# Nanobody substitutions against a Pseudomonadota transporter

The target, a transporter from Pseudomonadota: MFRFTAQQAGLLAALSFAASAAFAAGDEAIATDRPDFVESSNVVGRSRIQVETSALLERDGSGSGGARSRVLSMPTLLRIGAGDAFELRVETDGRGIAHARDASGQRSTQAAWNDTAVGLKWHAADGGGVAPSVGVLLHADLASGSQAVRGQGVRPSLRVVGEWEFDGGYSLGVMPGVGVERNEDGRRYRYGILGLVVGKELGENLRGFAELALPKIARVRDGGTEATLDVGVAWLLSDSVQLDTMLARGLNRRTPDLAWTIGLSFKY

The starting nanobody, numbered sequentially along its chain: QLQLVESGGGLVQAGGSMRLSCAASYNFSFYTVGWHRQAPGKQRELVAKIHFDDIDYADSVKGRFTISRDNTKNTVYLQMNSLKVEDTAVYYCAAMNWRTGYTKWGQGTQVTVSS

Predicted complex (target, then binder):
């Protein structure tokens, strides 16, 4: 039994950047969408390119008959500024390696290329007073991966994020959304999305967060609801480079038990 | 939400000096704070920024302008020396939270340099 998360994100693994990309000097420090599930409300900016890449290990021991799995992947997100208010996005979980043990104790290993998603992000409103800063994300997952893990058809999703900042370096993010998927028999169904994150500045170049993530809210016949509790930290290595890590714990049997990610992001 | 109030603008002769202030409604030491300016008919441009100890200046103002921070007053300053007519613009304070990338802007203060 192999399992992948219902939410796929990222770009091609093992990115190598030309030296010319390092010439992009901006007036804004890097602000990432990773590692948390709740996206930021802002775009990377005109003429800017940002790459957020990572390694992700997911473990799931909830398979029938005591089946277990462990999946390693390389979630990668490419963000390309398209004016002051819009951003083009390309994501993939990249190369995935799954190790599984079935109920009889048989072991297997599979490697595959995950689907690619394309998207658009819109910075719809600046925050002020009690109003949040607002971003809107439209994504489409494409049936572009290896046959073993490929989704069926184009699977669109829409997310809206609101973010608030408070005294003392605290922040709140709230991200509802909706998407369309296909079940195992090819039938389309709608699912909900919800993320809630609380962030805290911990120092001059360090921030932490705690998050409740529901990447899929669906009827049991459509695979049910997936939910995690996440905690993580991000460390600014420079105005253009971030290192981060997050630990996620599944909150039900439909969700991988544990996930751990470590990531590195660059703004050009 | 963070609020920013700029002050200190006005009229000054070329070669003169002026100091701008950006006061915040609460502690903003975690933010990247910058001064931007917009001359008539031109796009807004970054002049100087500060994040903790990291300071950057636009080439056009290096050696003439100095950005500094007073955390006890929640205030960031821009000291402008050897002013030129080309420095005439509306100056804006901006603070960006690097967690979200969201930027808060002040209302702006006019600086006019006369020959």
């Amino acid at each position: 039994m192999f399992r992948f998360t219902a939410q796929q994100a990222g770009l091609l693994a093992a990115l190598s950047f030309a030296a010319s990309a390092a010439f992009a000097a901006g007036d804004e420090a890097i602000a990432t969408d990773r590692p948390d599930f709740v996206e930021s409300s802002n775009v990377v900016g005109r003429s800017r390119i940002q790459v957020e890449t990572s390694a992700l290990l997911e473990r799931d021991g909830s398979g029938s008959g005591g089946a277990r799995s462990r999946v390693l992947s390389m979630p990668t997100l490419l963000r390309i500024g398209a004016g002051d208010a819009f951003e083009l996005r390309v994501e993939t979980d990249g190369r995935g390696i799954a190790h599984a043990r079935d109920a009889s104790g048989q072991r297997s290993t599979q490697a595959a290329w995950n689907d690619t998603a394309v998207g658009l992000k819109w910075h719809a409103a600046d925050g002020g007073g009690v109003a949040p800063s607002v971003g809107v994300l439209l994504h489409a997952d494409l049936a572009s991966g290896s046959q073993a893990v490929r989704g069926q058809g184009v699977r669109p999703s829409l997310r809206v994020v609101g973010e608030w900042e408070f005294d003392g370096g605290y922040s709140l993010g709230v991200m509802p959304g909706v998407g369309v998927e296909r079940n195992e028999d090819g039938r389309r169904y709608r699912y909900g999305i919800l993320g809630l994150v609380v962030g805290k500045e911990l120092g001059e170049n360090l921030r932490g967060f705690a998050e409740l993530a529901l990447p899929k809210i669906a009827r049991v016949r459509d695979g049910g609801t997936e939910a995690t509790l996440d905690v993580g930290v991000a460390w600014l290595l420079s105005d253009s480079v971030q290192l981060d890590t997050m630990l996620a714990r599944g909150l039900n049997r439909r969700t991988p038990d544990l996930a751990w990610t470590i990531g590195l992001s660059f703004k050009y | 939400q963070l609020q920013l109030v700029e002050s200190g603008g006005g009229l000054v002769q070329a070669g003169g000096s002026m100091r701008l202030s950006c006061a915040a409604s609460y502690n903003f030491s975690f933010y990247t704070v910058g001064w931007h300016r917009q001359a008539p008919g031109k796009q807004r441009e970054l002049v100087a920024k500060i994040h903790f100890d990291d300071i950057d200046y636009a080439d056009s103002v290096k050696g003439r302008f100095t950005i500094s921070r007073d955390n006890t007053k929640n205030t960031v300053y821009l000291q402008m020396n050897s002013l030129k007519v080309e420095d005439t613009a509306v100056y804006y304070c901006a603070a960006m939270n690097w967690r979200t990338g969201y930027t808060k802007w002040g209302q702006g203060t006019q600086v006019t340099v006369s020959s």

All structures and effects on binding described here were predicted by computer, not measured.

## CDR3 and its target contacts

The first variant changed Trp98 to Met in the binder's CDR3, where the indole ring lay against target Asn205, Leu206, Arg207 and Leu236. It ranked worse than the starting design and could not be placed reliably on the target. A thin, flexible methionine probably could not cover the same surface.

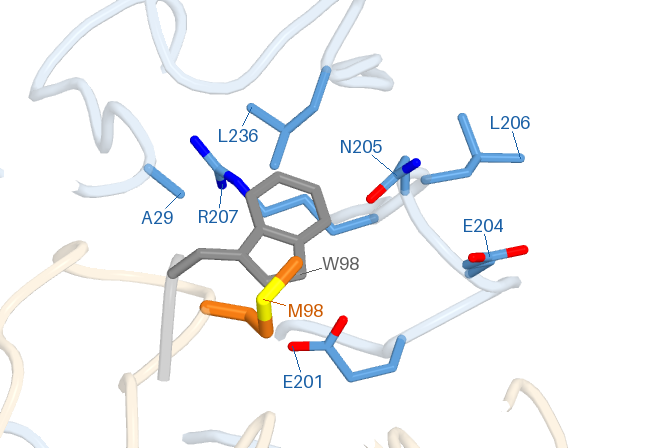
Binder Trp98 to Met, with the old side chain gray, the new one orange and target residues, including Asn205, Leu206, Arg207 and Leu236, blue. Throughout, dashed lines are the polar contacts of just the one model drawn; some don't hold up in repeat predictions, and the text doesn't count them.

Tyr102 to Ile replaced a ring that touched target His123, Asp126, Gly127 and Ser133 and hydrogen-bonded to the Gly127 backbone. This variant ranked better and became the best design so far. Isoleucine rested against target Ser133 and Glu165, suggesting that a compact, branched side chain suited the spot.

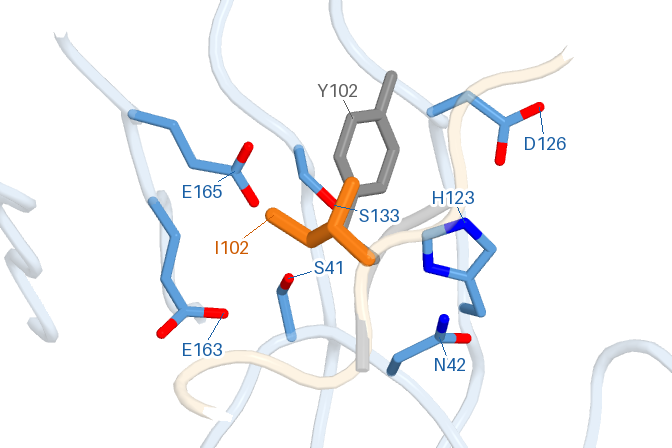
Binder Tyr102 to Ile, with target His123, Asp126, Ser133 and Glu165.

With Ile102 carried forward, Thr103 to Asp altered a neighbor that had no consistent target contact. The result ranked worse, and its binding geometry was uncertain. Extra negative charge may have been unwelcome near an acidic target surface, though no contact demonstrated this.

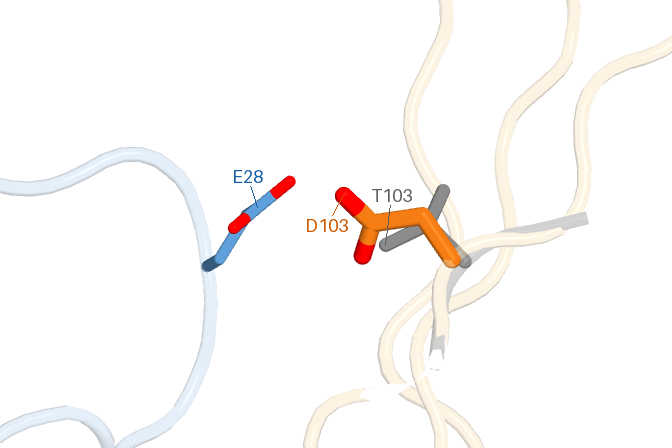
Binder Thr103 to Asp, with target Glu28.

## Around target Glu165, Phe166 and Asp167

In CDR1, Tyr26 to Gln removed a ring that leaned on target Phe166 and Asp167. The variant ranked worse than the best design so far, with no dependable placement. Glutamine probably made a poor replacement for an aromatic face beside the phenylalanine.

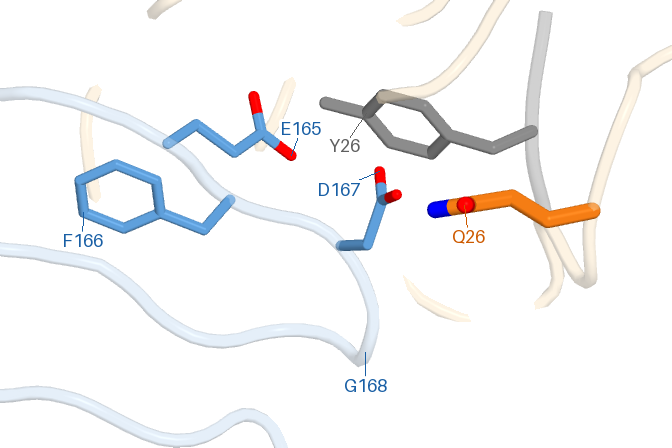
Binder Tyr26 to Gln, with target Phe166 and Asp167.

Asn97 to Tyr changed a CDR3 residue that both touched and hydrogen-bonded to target Glu165. It ranked far worse, and no convincing complex emerged. The large ring may have been unable to fit where the short amide made its bond.

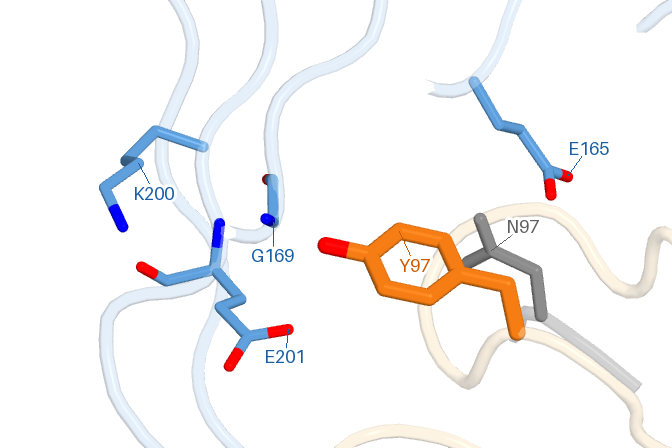
Binder Asn97 to Tyr, overlaid on the earlier design's pose, with target Glu165, Gly169, Lys200 and Glu201.

Tyr26 to Trp enlarged the binder ring beside target Phe166 and Asp167. This design ranked far worse and lacked a reliable pose. Aromatic character alone was apparently insufficient, so tyrosine's size or hydroxyl may also have mattered.

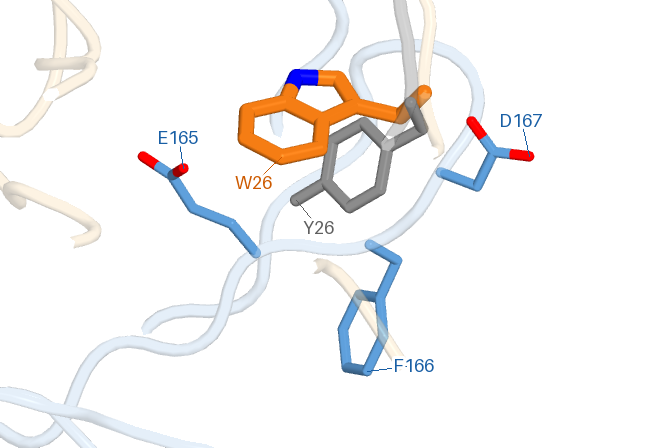
Binder Tyr26 to Trp, with target Glu165, Phe166 and Asp167.

## Beside target Glu204 and Ser133

In CDR2, Phe52 to Val shortened a side chain lying against target Glu204. The ranking stayed about the same, and Phe52 was retained. Valine still reached Glu204, so the ring seemed dispensable. Binder Asp54 and Thr100 gained hydrogen bonds to the target, while binder Gln1 lost one.

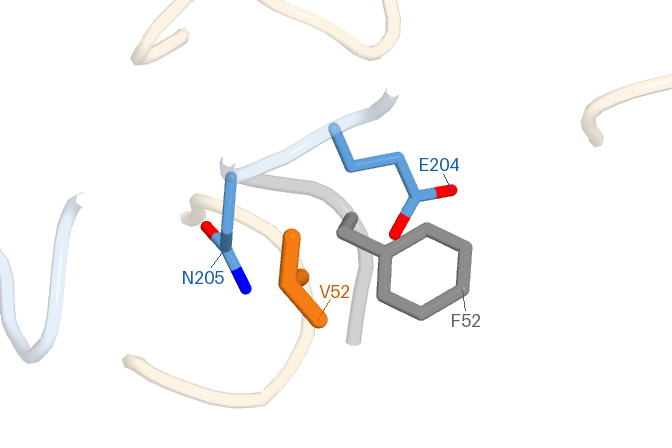
Binder Phe52 to Val, with target Glu204 and Asn205.

Ile102 to Phe put a ring back in CDR3, where isoleucine touched target Ser133 and Glu165. It ranked worse, and its placement was uncertain. With both tyrosine and phenylalanine behind isoleucine, the site appeared to prefer a smaller aliphatic group.

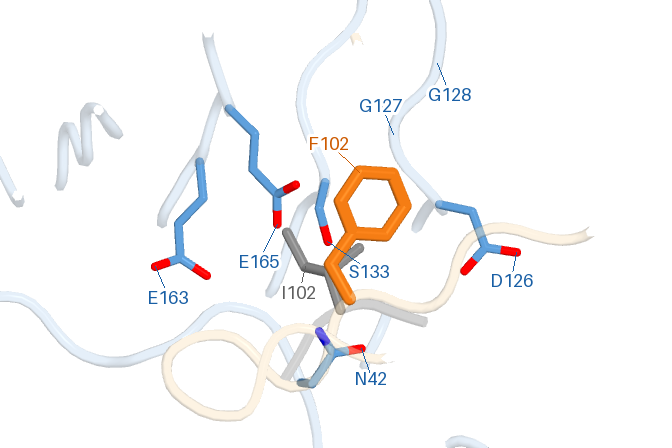
Binder Ile102 to Phe, with target Asp126, Gly127, Ser133 and Glu165.

## Along CDR1

Thr32 to Leu lengthened a binder side chain that only grazed target Ala29. The variant ranked far better and became the best design so far. Leucine settled against Ala29, probably filling space that the short, polar threonine left open. Elsewhere, binder Gln1 gained contact with target Gly128, and binder Phe30 lost contact with target Glu204.

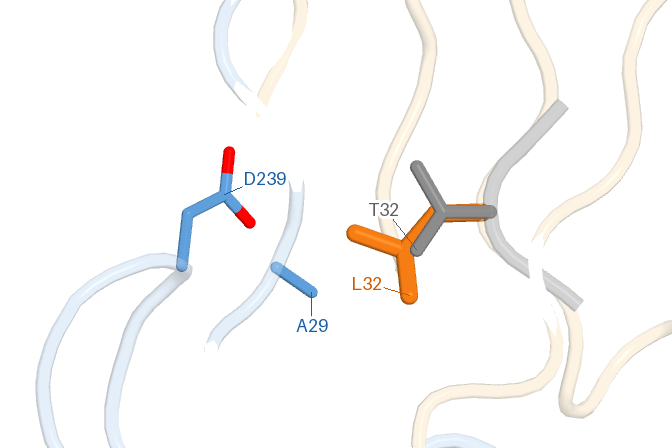
Binder Thr32 to Leu, with target Ala29 and Asp239.

On the design carrying Leu32 and Ile102, Phe30 to Met replaced a ring resting on target Glu201 and Arg207. It ranked far worse. Methionine found no consistent partner, and binder Arg99 lost its hydrogen bond and packing with target Ser171. These losses alone did not clearly explain so large a drop.

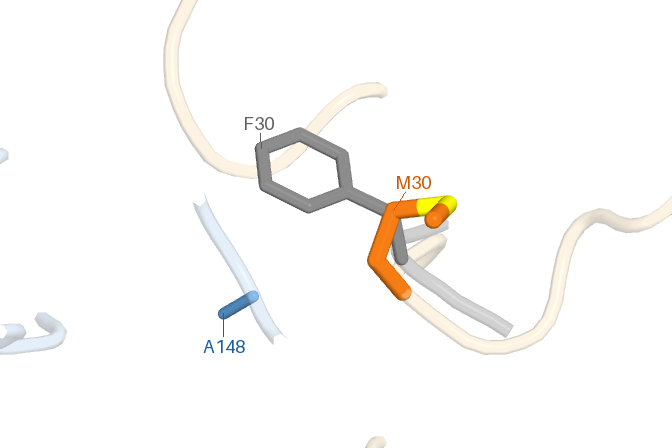
Binder Phe30 to Met, with the earlier binder overlaid on the new pose and target Ala148 drawn.

Leu32 to Tyr brought a larger, more polar side chain to the contact with target Ala29. The variant ranked worse. Tyrosine kept that contact, reached target Leu236 and hydrogen-bonded to target Asp239. However, binder His51 lost its own bond to Asp239, and binder Trp98 lost one to the backbone of target Glu204. The ring may have gained its contacts at its neighbors' expense.

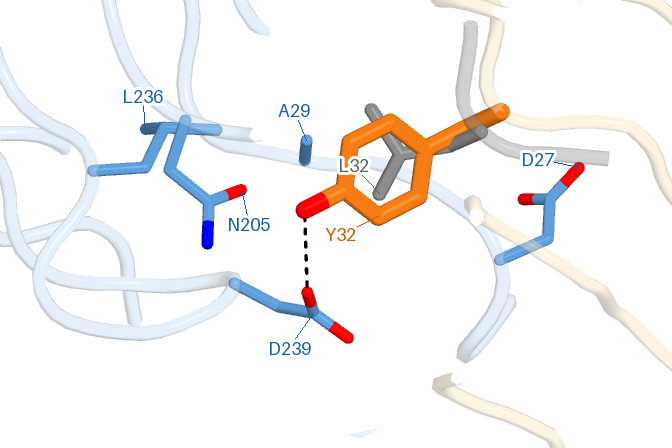
Binder Leu32 to Tyr, with target Ala29, Leu236 and Asp239.

Phe30 to Ser exchanged the ring against target Glu201 and Arg207 for a small polar group. Ranking better, this became the best design so far. Serine only brushed target Glu201 and Glu204, but binder Arg99 traded a salt bridge with target Glu163 for one with Glu201. Serine may have left room near Glu201 that neither phenylalanine nor methionine allowed.

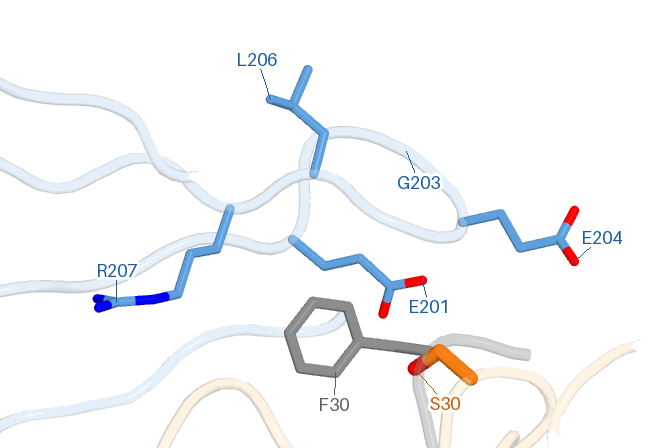
Binder Phe30 to Ser, with target Glu201, Glu204 and Arg207.

With Ser30 carried forward, Tyr26 to Arg put a positive charge where the ring met target Phe166 and Asp167. The result ranked far worse. Arginine formed a salt bridge with Asp167 but no longer lay against Phe166, and binder Gln1 and Tyr31 lost their hydrogen bonds to target Ala131 and Glu165, respectively. The charge pair apparently could not replace tyrosine's fit.

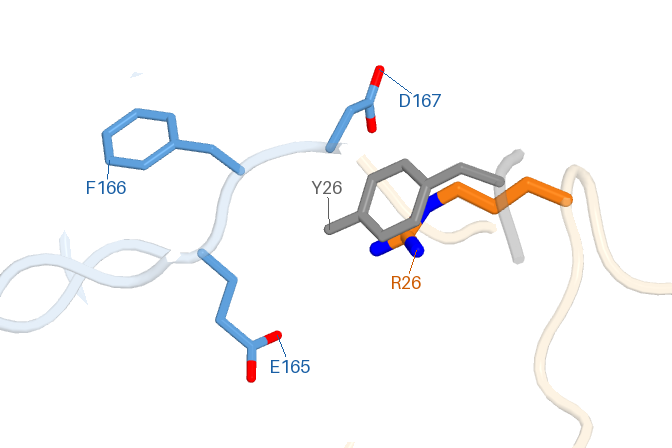
Binder Tyr26 to Arg, with target Glu165, Phe166 and Asp167.

## The target's Glu201 to Arg207 stretch and the Phe166 patch

In CDR3, Arg99 to Tyr replaced a residue that touched target Glu201 and Arg207 and formed a salt bridge with the glutamate. It ranked about level with the best design so far and was not kept. Tyrosine lay against target Arg207, Phe209 and Ala234, while binder Ser30 gained a hydrogen bond to Glu201. These gains plausibly offset the lost bridge.

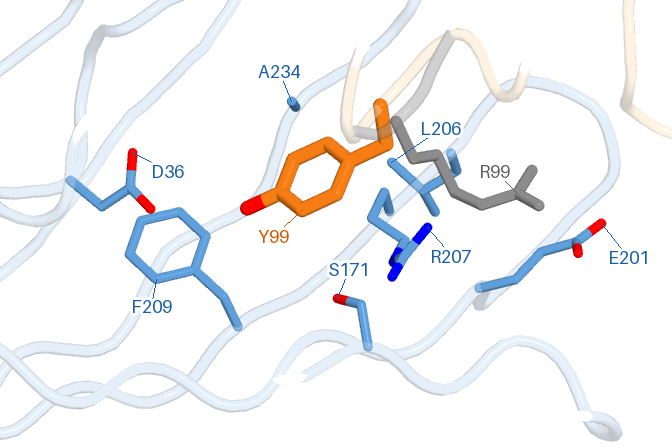
Binder Arg99 to Tyr, with target Glu201, Arg207, Phe209 and Ala234.

Arg99 to Lys placed a different positive group at the same contacts with target Glu201 and Arg207. The ranking hardly moved, and Arg99 stayed. Lysine reproduced both the packing and the salt bridge, which probably made the two interchangeable here.

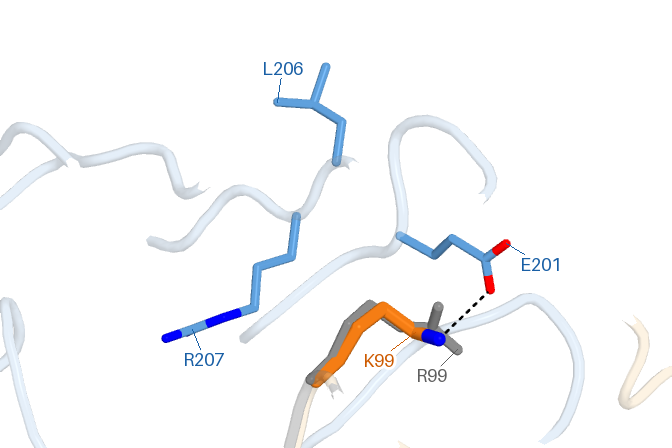
Binder Arg99 to Lys, with target Glu201, Leu206 and Arg207.

Phe52 to Asn changed the CDR2 ring, which by now touched target Glu204 and Asn205. This variant ranked about the same and was not carried forward. Asparagine kept the Glu204 contact and hydrogen-bonded to Asn205, while binder Ser30 gained a bond to target Glu201. As with valine, a smaller residue seemed sufficient beside this polar loop.

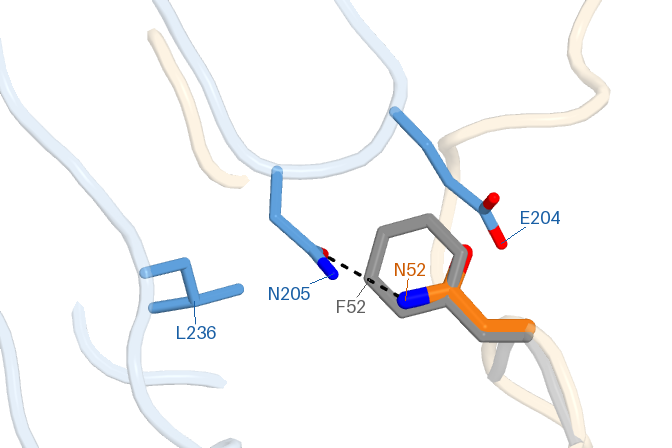
Binder Phe52 to Asn, with target Glu204, Asn205 and Leu236.

Tyr26 to Asn put a short amide in place of the CDR1 ring against target Phe166 and Asp167. It ranked worse. Asparagine scarcely reached Asp167, and binder Gln1 and Tyr31 again lost their hydrogen bonds to the target. Tyrosine may therefore have helped position the surrounding parts of the binder.

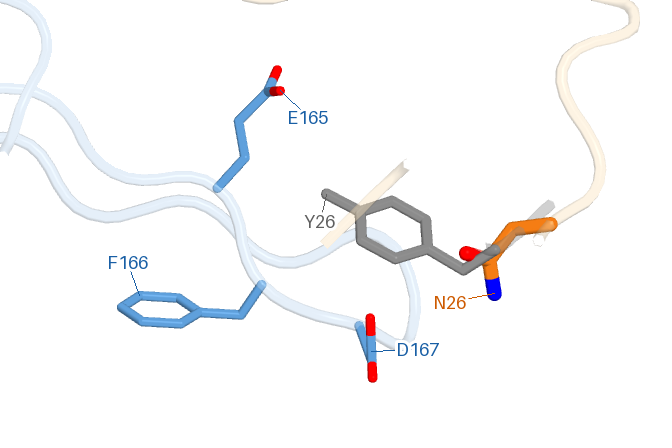
Binder Tyr26 to Asn, with target Glu165, Phe166 and Asp167.

## The whole interface

The best design overall combined Phe30 to Ser, Thr32 to Leu and Tyr102 to Ile. It ranked far better than the starting design, and its interface was predicted with confidence.

Its sequence: QLQLVESGGGLVQAGGSMRLSCAASYNFSSYLVGWHRQAPGKQRELVAKIHFDDIDYADSVKGRFTISRDNTKNTVYLQMNSLKVEDTAVYYCAAMNWRTGITKWGQGTQVTVSS

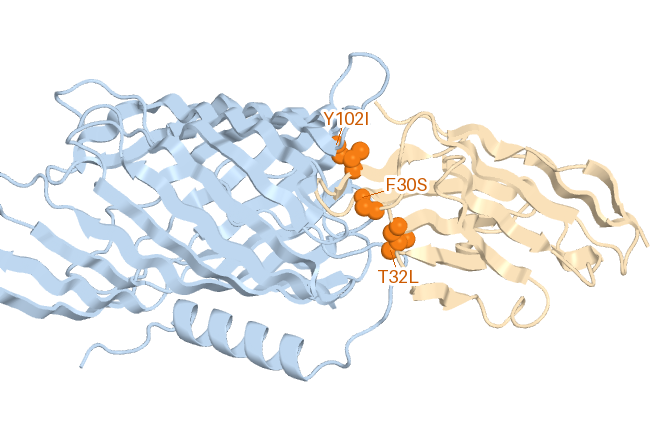
The final complex, with the target pale blue, the binder pale orange and binder Ser30, Leu32 and Ile102 as orange spheres.

The predictions favored a binder anchored by Tyr26 against target Phe166 and Asp167, the short amide of Asn97 bonded to target Glu165, and the broad ring of Trp98 across target Asn205, Leu206, Arg207 and Leu236. They also favored medium-sized aliphatic side chains at binder positions 32 and 102, with leucine against target Asp27, Glu28 and Ala29 and isoleucine against target Ser133 and Glu165. A small serine suited binder position 30. Two other binder sites were tolerant: position 52 accepted phenylalanine, valine or asparagine, and position 99 accepted arginine, lysine or tyrosine.

On the binder, the predictions argued against every tested replacement of Tyr26, methionine at 30 or 98, tyrosine at 32 or 97, aromatic rings at 102 and aspartate at 103. A new hydrogen bond or salt bridge was not enough to improve predicted binding when neighboring residues lost their own hydrogen bonds to the target.